# A nanobody against a Bacteroidota carbohydrate-binding protein

The target is a carbohydrate-binding protein from Bacteroidota.

Target sequence: MTSGIQKALQNLNPYQKVEAETIAWSENIKAGQNKEVGSFITAKRNLAFTQIKSVEFGVEGAKKLTVRAGTTHNSKVEIEVRVDSQKGPLIATLKVPLTGGDNRWAMVSSEVLKTTGIHDVFFIFKGQAETDIAFLDYWMLTK

Starting nanobody, numbered sequentially along the chain: QVQLQESGGGLVQPGGSLRLSCAASGTFNSSYLTGWYRQAPGKERELVASIGGGGTTAYAESVEGRFTISRDNVKNTLYLQMNSLKPEDTAMYYCRDDEYDSWGQGTQVTVSS

Modelled complex:
């Protein structure tokens, strides 16, 4: 008997599409809308981040993290994914491809370091550009 | 500017152990040394272990229980203790400076019978 645990009902389920704007906190992030994809977020500059609270990785955890994202810049743009704090352990890094606009998207994936149970998740955007460095539509984990 | 130097690699038999070190020089805060990566021939470089600012660690499933990452902030050094080594652990191992997005030269680990 698993007494007193309501993990799945109270926590965010990441094994489905999670819209990028589903966040508890953020810095240097702006919201956007596109009639064809709905809401998305834009990372305004280097080290912009989102915090998603109480993400349920489950007892086995995930093997893969997938994001739908893009950038307008030729320079290297990455999303670092860390757990528990902005300085927490890195569990995945995604290279954001040049797609050419906030209406142009690609799916990118990375393996995820073993992470189980409930964690806050931080998406930290890195890029050298001085303007909006990346767009994110949604993310998801898969087993 | 930071210079990174990995060391501790070598040839070892299956089941053996090695301890890798990544030393940083120059004006440096070792909290930027947070992960060990490896690259086998013909494959992409992959993260195998990470350590956060508070000391919390994470590992790839393939090395969990066998590898231990640690950091010595006084010596500005990141370590990877590698136990129960297997042939599939054969790779060039790197540390990364998160602040300047730079890599060391790497240290080769070869596990063969």
């Amino acid at each position: 008997m698993t007494s007193g645990i309501q993990k799945a009902l109270q926590n965010l389920n990441p094994y489905q599409k999670v819209e990028a704007e589903t966040i508890a906190w953020s810095e240097n992030i702006k919201a956007g809308q596109n009639k064809e994809v709905g809401s998305f977020i834009t990372a305004k500059r280097n080290l912009a981040f989102t915090q998603i609270k109480s993400v349920e990785f489950g007892v086995e955890g995930a093997k893969k993290l997938t994001v739908r994202a893009g950038t307008t810049h030729n320079s290297k743009v990455e999303i670092e994914v860390r757990v528990d704090s902005q300085k927490g352990p890195l569990i995945a890094t995604l290279k954001v491809p040049l797609t050419g606009g906030d209406n142009r998207w690609a799916m990118v994936s990375s393996e995820v370091l073993k992470t189980t149970g409930i964690h806050d998740v931080f998406f930290i955007f890195k890029g050298q550009a001085e303007t909006d460095i990346a767009f994110l539509d949604y993310w998801m984990l898969t087993k | 500017q930071v210079q990174l130097q990995e060391s501790g690699g070598g040839l070892v038999q299956p089941g053996g152990s090695l301890r890798l070190s990544c030393a940083a020089s120059g004006t440096f805060n070792s909290s930027y040394l947070t992960g060990w990566y490896r690259q086998a021939p013909g494959k992409e470089r992959e993260l195998v272990a990470s350590i956060g600012g508070g000391g919390t660690t994470a590992y790839a499933e393939s090395v969990e229980g066998r590898f231990t990452i640690s950091r010595d902030n006084v010596k500005n050094t990141l370590y990877l203790q590698m136990n129960s080594l297997k042939p599939e652990d054969t790779a060039m191992y790197y540390c990364r400076d998160d602040e300047y997005d730079s890599w060391g030269q790497g240290t080769q680990v070869t596990v063969s019978s």

All structures and binding outcomes here are computed predictions, and none has been measured.

## 1. Ser50Lys, Tyr59Ala and Arg96Lys

Ser50Lys, Tyr59Ala and Arg96Lys against the target: predicted to be strongly unfavorable. In the parent, here the starting nanobody, Ser50 of CDR2 rests against target Leu90 and hydrogen-bonds to its backbone. Tyr59 forms a main-chain hydrogen bond with target Lys114, and Arg96 of CDR3 makes a salt bridge with target Glu78.

The mutant cannot be placed reliably on the target. A long, charged lysine may fit poorly against Leu90, but any of the three mutations could be responsible. The parent is kept.

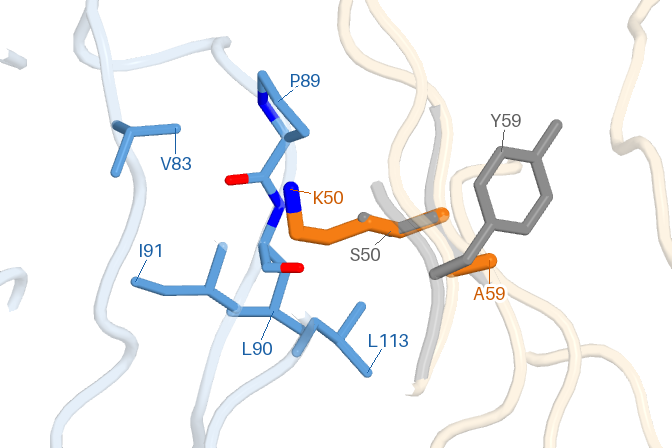
Ser50Lys and Tyr59Ala overlaid on the parent's pose near target Pro89, Leu90 and Leu113, with old side chains gray, new ones orange and target residues blue. Only one of the repeated predictions is pictured each time, with dashes for its possible hydrogen bonds; some don't hold up in repeat predictions, and the text doesn't count them.

## 2. Ser50Thr and Thr56Ser

Engineered into the parent, Ser50Thr and Thr56Ser are predicted to loosen binding greatly. Both CDR2 positions face a target loop, with Ser50 at Leu90 and Thr56 against Pro89. The mutations keep both hydroxyls, adding a methyl group at one position and removing it at the other, yet no dependable pose emerges. Threonine's branch may crowd position 50, although this pair cannot separate the two effects. Neither mutation is retained.

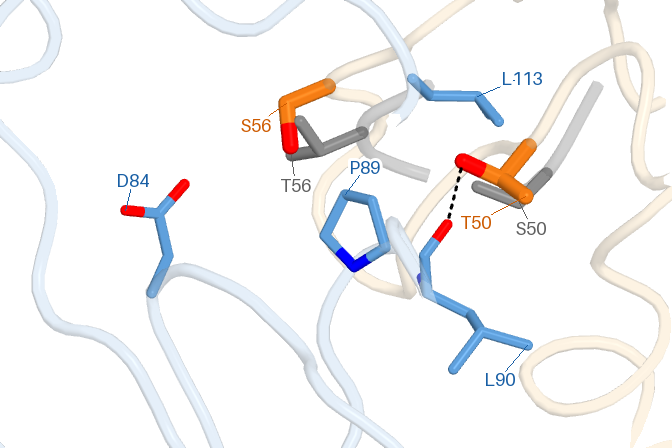
Ser50Thr and Thr56Ser beside target Pro89, Leu90 and Leu113.

## 3. Gly53Ser and Asp98Thr

What Gly53Ser and Asp98Thr do together is boost predicted binding. In CDR2, Ser53 keeps the main-chain hydrogen bond that glycine makes with target Lys87, adds a bond to that residue's backbone and packs against it.

In CDR3, Asp98 forms a salt bridge with target Arg82 but lies close to the like-charged Glu80. Neutral Thr98 gives up the bridge, rests against Glu80 and makes a backbone hydrogen bond to target Lys126. Relief of repulsion and a closer CDR2 fit may both contribute. This mutant becomes the parent.

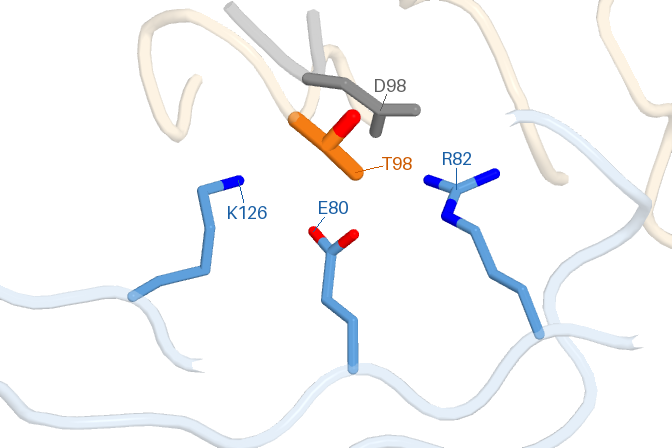
Asp98Thr among target Glu80, Arg82 and Lys126.

## 4. Ala58Asp, Tyr59Arg and Thr98Asn

The short version for Ala58Asp, Tyr59Arg and Thr98Asn: much worse predicted binding. The parent's Ala58 lies against target Leu113, Tyr59 bonds to the backbone of target Lys114, and Thr98 contacts target Glu80 and Lys126. The mutant's pose is too uncertain to interpret. A carboxylate against leucine and an arginine near lysine are both plausible liabilities, but neither is tested alone. The parent stands.

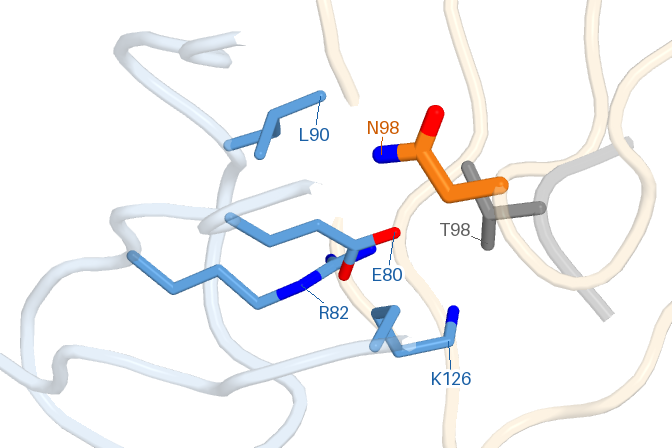
Thr98Asn overlaid on the parent's pose, near target Glu80, Arg82 and Lys126.

## 5. Thr98Leu and Asp101Asn

According to the prediction, the Thr98Leu and Asp101Asn mutant binds the target worse than the parent. Leu98 keeps the backbone bond to target Lys126 but no longer packs against Glu80. Further along CDR3, Asp101 pairs with target Lys76 while sitting near the like-charged Glu78. Asn101 removes both the attraction and the repulsion, and only grazes Lys126.

Elsewhere, binder Tyr37 gains a hydrogen bond to target Thr93, and binder Glu61 loses its packing on target Lys114. The losses appear to outweigh the gains, and the mutant is set aside.

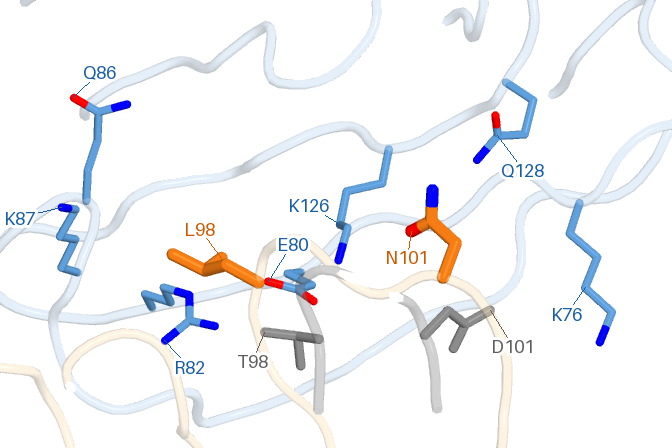
Thr98Leu and Asp101Asn with target Lys76, Glu80, Arg82 and Lys126.

## 6. Ile51Val and Asp101Glu

With Ile51Val and Asp101Glu installed, the nanobody is expected to be an inferior binder. Position 51 of CDR2 only brushes target Pro89 with either side chain. Glu101 preserves the negative charge but loses the salt bridge to target Lys76, while remaining close to target Glu78. The extra methylene seems to leave the cost of the charge without its benefit. The parent is unchanged.

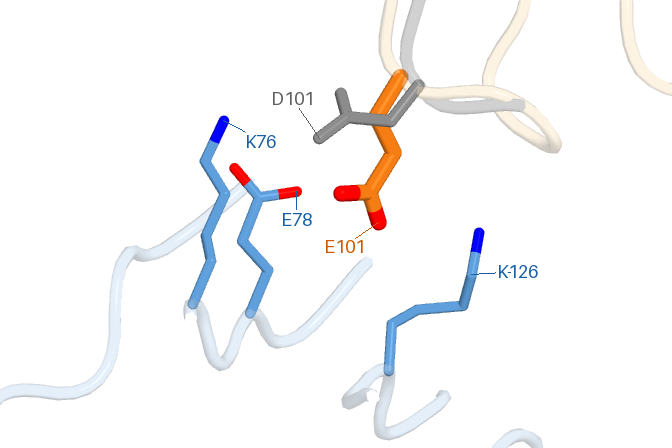
Asp101Glu near target Lys76, Glu78 and Lys126.

## 7. Ser53Pro and Asp101Pro

Ser53Pro and Asp101Pro against the target: predicted to be unfavorable. Proline lacks an amide hydrogen and restricts the backbone. Pro53 loses serine's hydrogen bonds to target Lys87 and lies against Gly88. Pro101 exchanges the salt bridge with target Lys76 for packing on Asn46, Gly127 and Gln128.

The whole pose shifts. Binder Ser30 and Tyr32 now reach target Lys87, but binder Thr56 leaves target Pro89, Tyr59 loses its bond to target Lys114, and Glu61 loses a salt bridge with target Lys63. The new contacts apparently do not compensate, and both prolines are dropped.

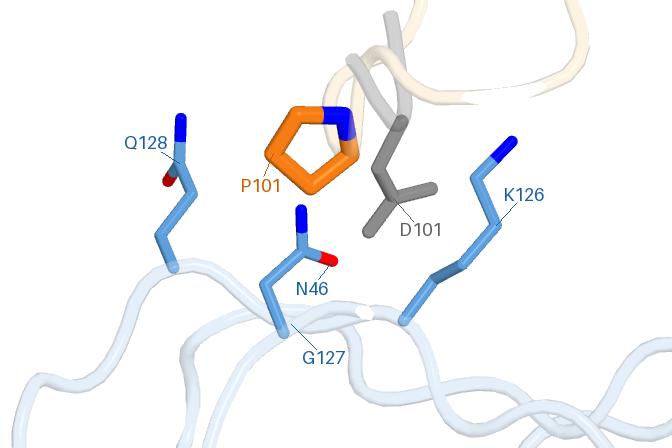
Asp101Pro near target Asn46, Gly127 and Gln128, with the parent overlaid on the mutant's pose.

## 8. Thr34Asp and Thr56Ser

Introduced into the parent, Thr34Asp and Thr56Ser tighten predicted binding. Thr34 of CDR1 scarcely reaches target Arg82, whereas Asp34 forms a salt bridge with it. The arginine thus regains an acidic partner, without the repulsion from target Glu80 seen with Asp98. Ser56 packs on target Pro89 as threonine does.

The new bridge is the likelier source of the gain, though it is not isolated. Ser56 is tolerated here, which also casts suspicion on Thr50 in mutant 2. Both mutations pass into the new parent.

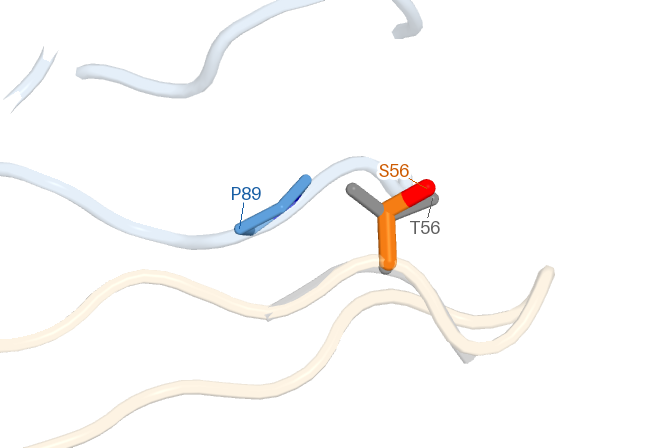
Thr56Ser against target Pro89.

## 9. Ser50Asn, Ala58Ile and Asp101Gly

What Ser50Asn, Ala58Ile and Asp101Gly do is sharply reduce predicted binding. The first two enlarge small binder residues that lie against target Leu90 and Leu113, and the third removes the side chain that pairs with target Lys76. Crowding at the leucines is a reasonable guess, but with no trustworthy pose the cause stays open. The parent is kept.

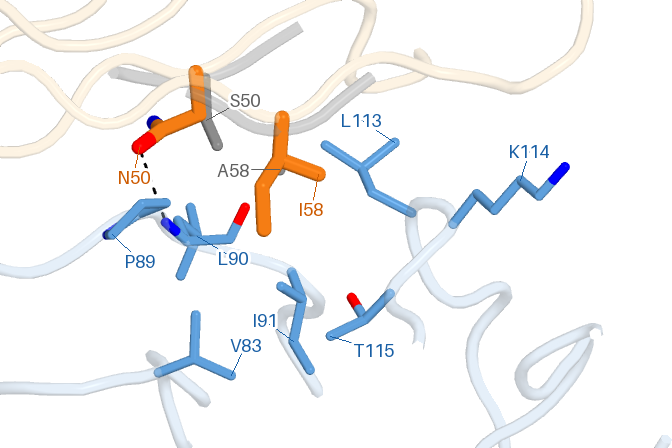
Ala58Ile and Ser50Asn near target Leu90, Ile91 and Leu113.

## 10. Ser50Ala and Thr57Gln

The short version for Ser50Ala and Thr57Gln: likely worse binding in the model. Ala50 packs on target Pro89 and Leu90, but has no hydroxyl to bond with the Leu90 backbone. In the same CDR, Gln57 loses threonine's faint touch on Pro89. Binder Thr98 gains a hydrogen bond to target Arg82.

Alanine still permits a defined pose, unlike the larger residues tried at 50, which suggests that small size matters there and that the hydroxyl adds something further. Neither mutation is carried forward.

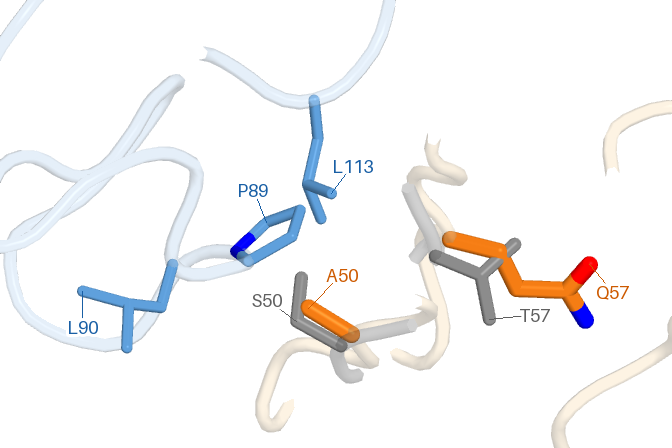
Ser50Ala and Thr57Gln beside target Pro89, Leu90 and Leu113.

## 11. Tyr59Thr and Thr98Val

According to the prediction, the Tyr59Thr and Thr98Val mutant binds about as well as the parent. Thr59 retains the main-chain bond to target Lys114, so that contact does not require an aromatic ring. Val98 loses the backbone bond to target Lys126 and only skims Lys126 and Arg82.

Binder Arg96 switches its salt bridge from target Glu78 to Glu80 and escapes the nearby positive charge of Lys76, while binder Ser56 comes off target Pro89. These changes seem to balance, and the parent stays.

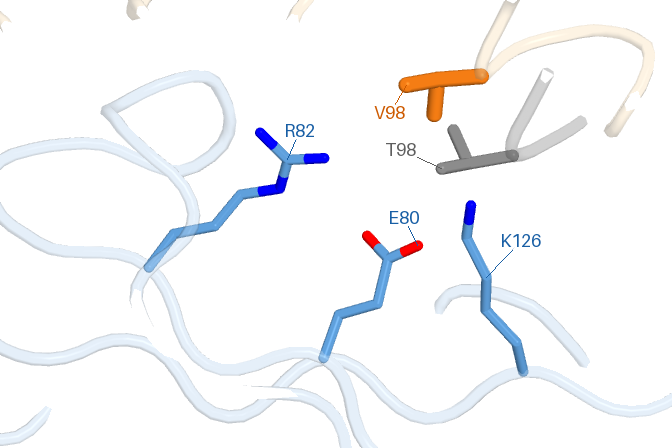
Thr98Val among target Glu80, Arg82 and Lys126.

## 12. Ile51Leu and Asp101Asn

With Ile51Leu and Asp101Asn installed, the nanobody is expected to bind more weakly. Leu51 remains marginal at target Pro89. Asn101 loses the salt bridge with target Lys76 and finds no stable replacement. Binder Arg96 also loses its bridge to target Glu78, along with its unfavorable proximity to Lys76. As in mutant 5, neutralizing position 101 without supplying a substantial new contact appears costly. The mutant is not adopted.

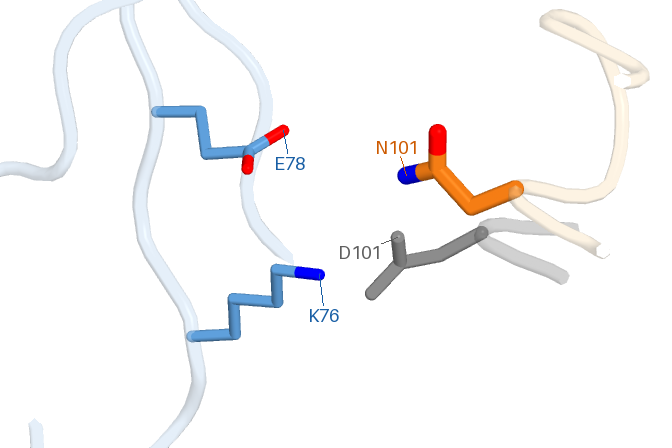
Asp101Asn near target Lys76 and Glu78.

## 13. Ser50Tyr, Ser56His and Thr57Arg

Ser50Tyr, Ser56His and Thr57Arg against the target: highly unfavorable by prediction. Three bulky side chains replace small ones where CDR2 meets target Pro89 and Leu90, and the complex has no reliable model. The result fits the idea that this part of the interface has little spare room, without showing which mutation matters most. The parent is retained.

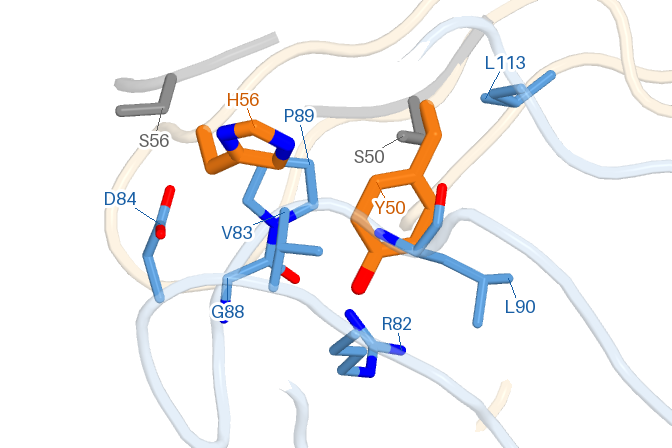
Ser50Tyr and Ser56His overlaid on the parent's pose, near target Gly88, Pro89 and Leu90.

## 14. Ser31Leu, Tyr100Arg and Asp101Phe

Built into the parent, Ser31Leu, Tyr100Arg and Asp101Phe are predicted to tighten binding. Positions 31 in CDR1 and 100 in CDR3 make no lasting contact with the target before or after. Phe101 gives up the salt bridge to target Lys76 but bonds to that residue through its backbone, and packs against Lys76, Glu78, Lys126 and Gly127. Lysine and glutamate have nonpolar stems on which a ring can rest, so a charged patch can suit an aromatic partner.

Binder Thr98 replaces its backbone bond to target Lys126 with side-chain hydrogen bonds to Glu80 and Lys126. Binder Arg96 is no longer close to target Lys76, and binder Glu64 loses its packing on target Lys114. The contacts point to Phe101, although indirect effects of the other mutations remain possible. All three are carried forward.

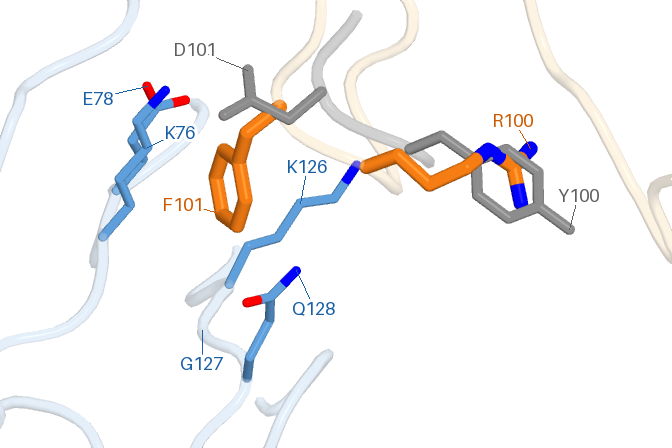
Asp101Phe and Tyr100Arg with target Lys76, Glu78, Lys126 and Gly127.

## 15. Asp34Met, Thr98Asp and Phe101Asp

What Asp34Met, Thr98Asp and Phe101Asp do is greatly reduce predicted binding. Met34 loses the salt bridge to target Arg82 and makes no persistent contact. Asp98 takes over that bridge and bonds to target Lys126 through its backbone, but forfeits threonine's bond to Glu80. Asp101 pairs again with target Lys76, at the expense of the ring's broad packing.

Binder Arg96 loses its bridge to target Glu78, while binder Glu64 regains packing on target Lys114. Restoring the original ion pairs apparently cannot offset these combined losses. The parent stands.

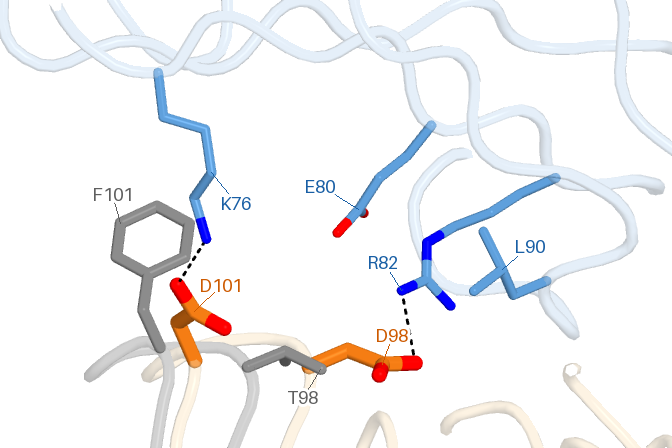
Phe101Asp and Thr98Asp near target Lys76, Glu80 and Arg82, with the parent overlaid on the mutant's pose.

## The resulting design

Mutant 14 is the best overall, with a confidently modelled interface and far better predicted binding than the start. It carries Ser31Leu, Thr34Asp, Gly53Ser, Thr56Ser, Asp98Thr, Tyr100Arg and Asp101Phe.

Final sequence: QVQLQESGGGLVQPGGSLRLSCAASGTFNSLYLDGWYRQAPGKERELVASIGSGGSTAYAESVEGRFTISRDNVKNTLYLQMNSLKPEDTAMYYCRDTERFSWGQGTQVTVSS

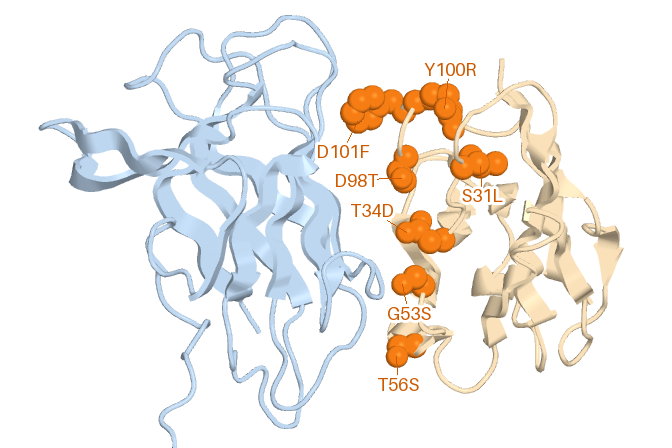
The final complex, with the target pale blue, the binder pale orange and side chains that differ from the start as orange spheres.

## What this target wants from a binder

Along the target surface formed by Lys87, Pro89, Leu90 and Leu113, the predictions favor small CDR2 residues: serine at 50, 53 and 56, and alanine at 58. Framework Leu47 adds hydrophobic packing on target Leu90, Ile91 and Leu113. Binder position 59 holds target Lys114 through its main chain, with either tyrosine or threonine, while framework Glu61 and Glu64 pair with target Lys63 and Lys114, respectively.

On the mixed-charge patch, the predictions favor binder Asp34 opposite target Arg82, Arg96 opposite Glu78, a neutral threonine at 98 between Glu80 and Lys126, and phenylalanine at 101 across Lys76, Glu78, Lys126 and Gly127.

They argue against enlarging positions 50 or 58, pose-shifting prolines at 53 and 101, acids placed beside the target's glutamates, and giving up a salt bridge with nothing in its place. Because every mutant combines mutations, these preferences for individual positions remain inferences.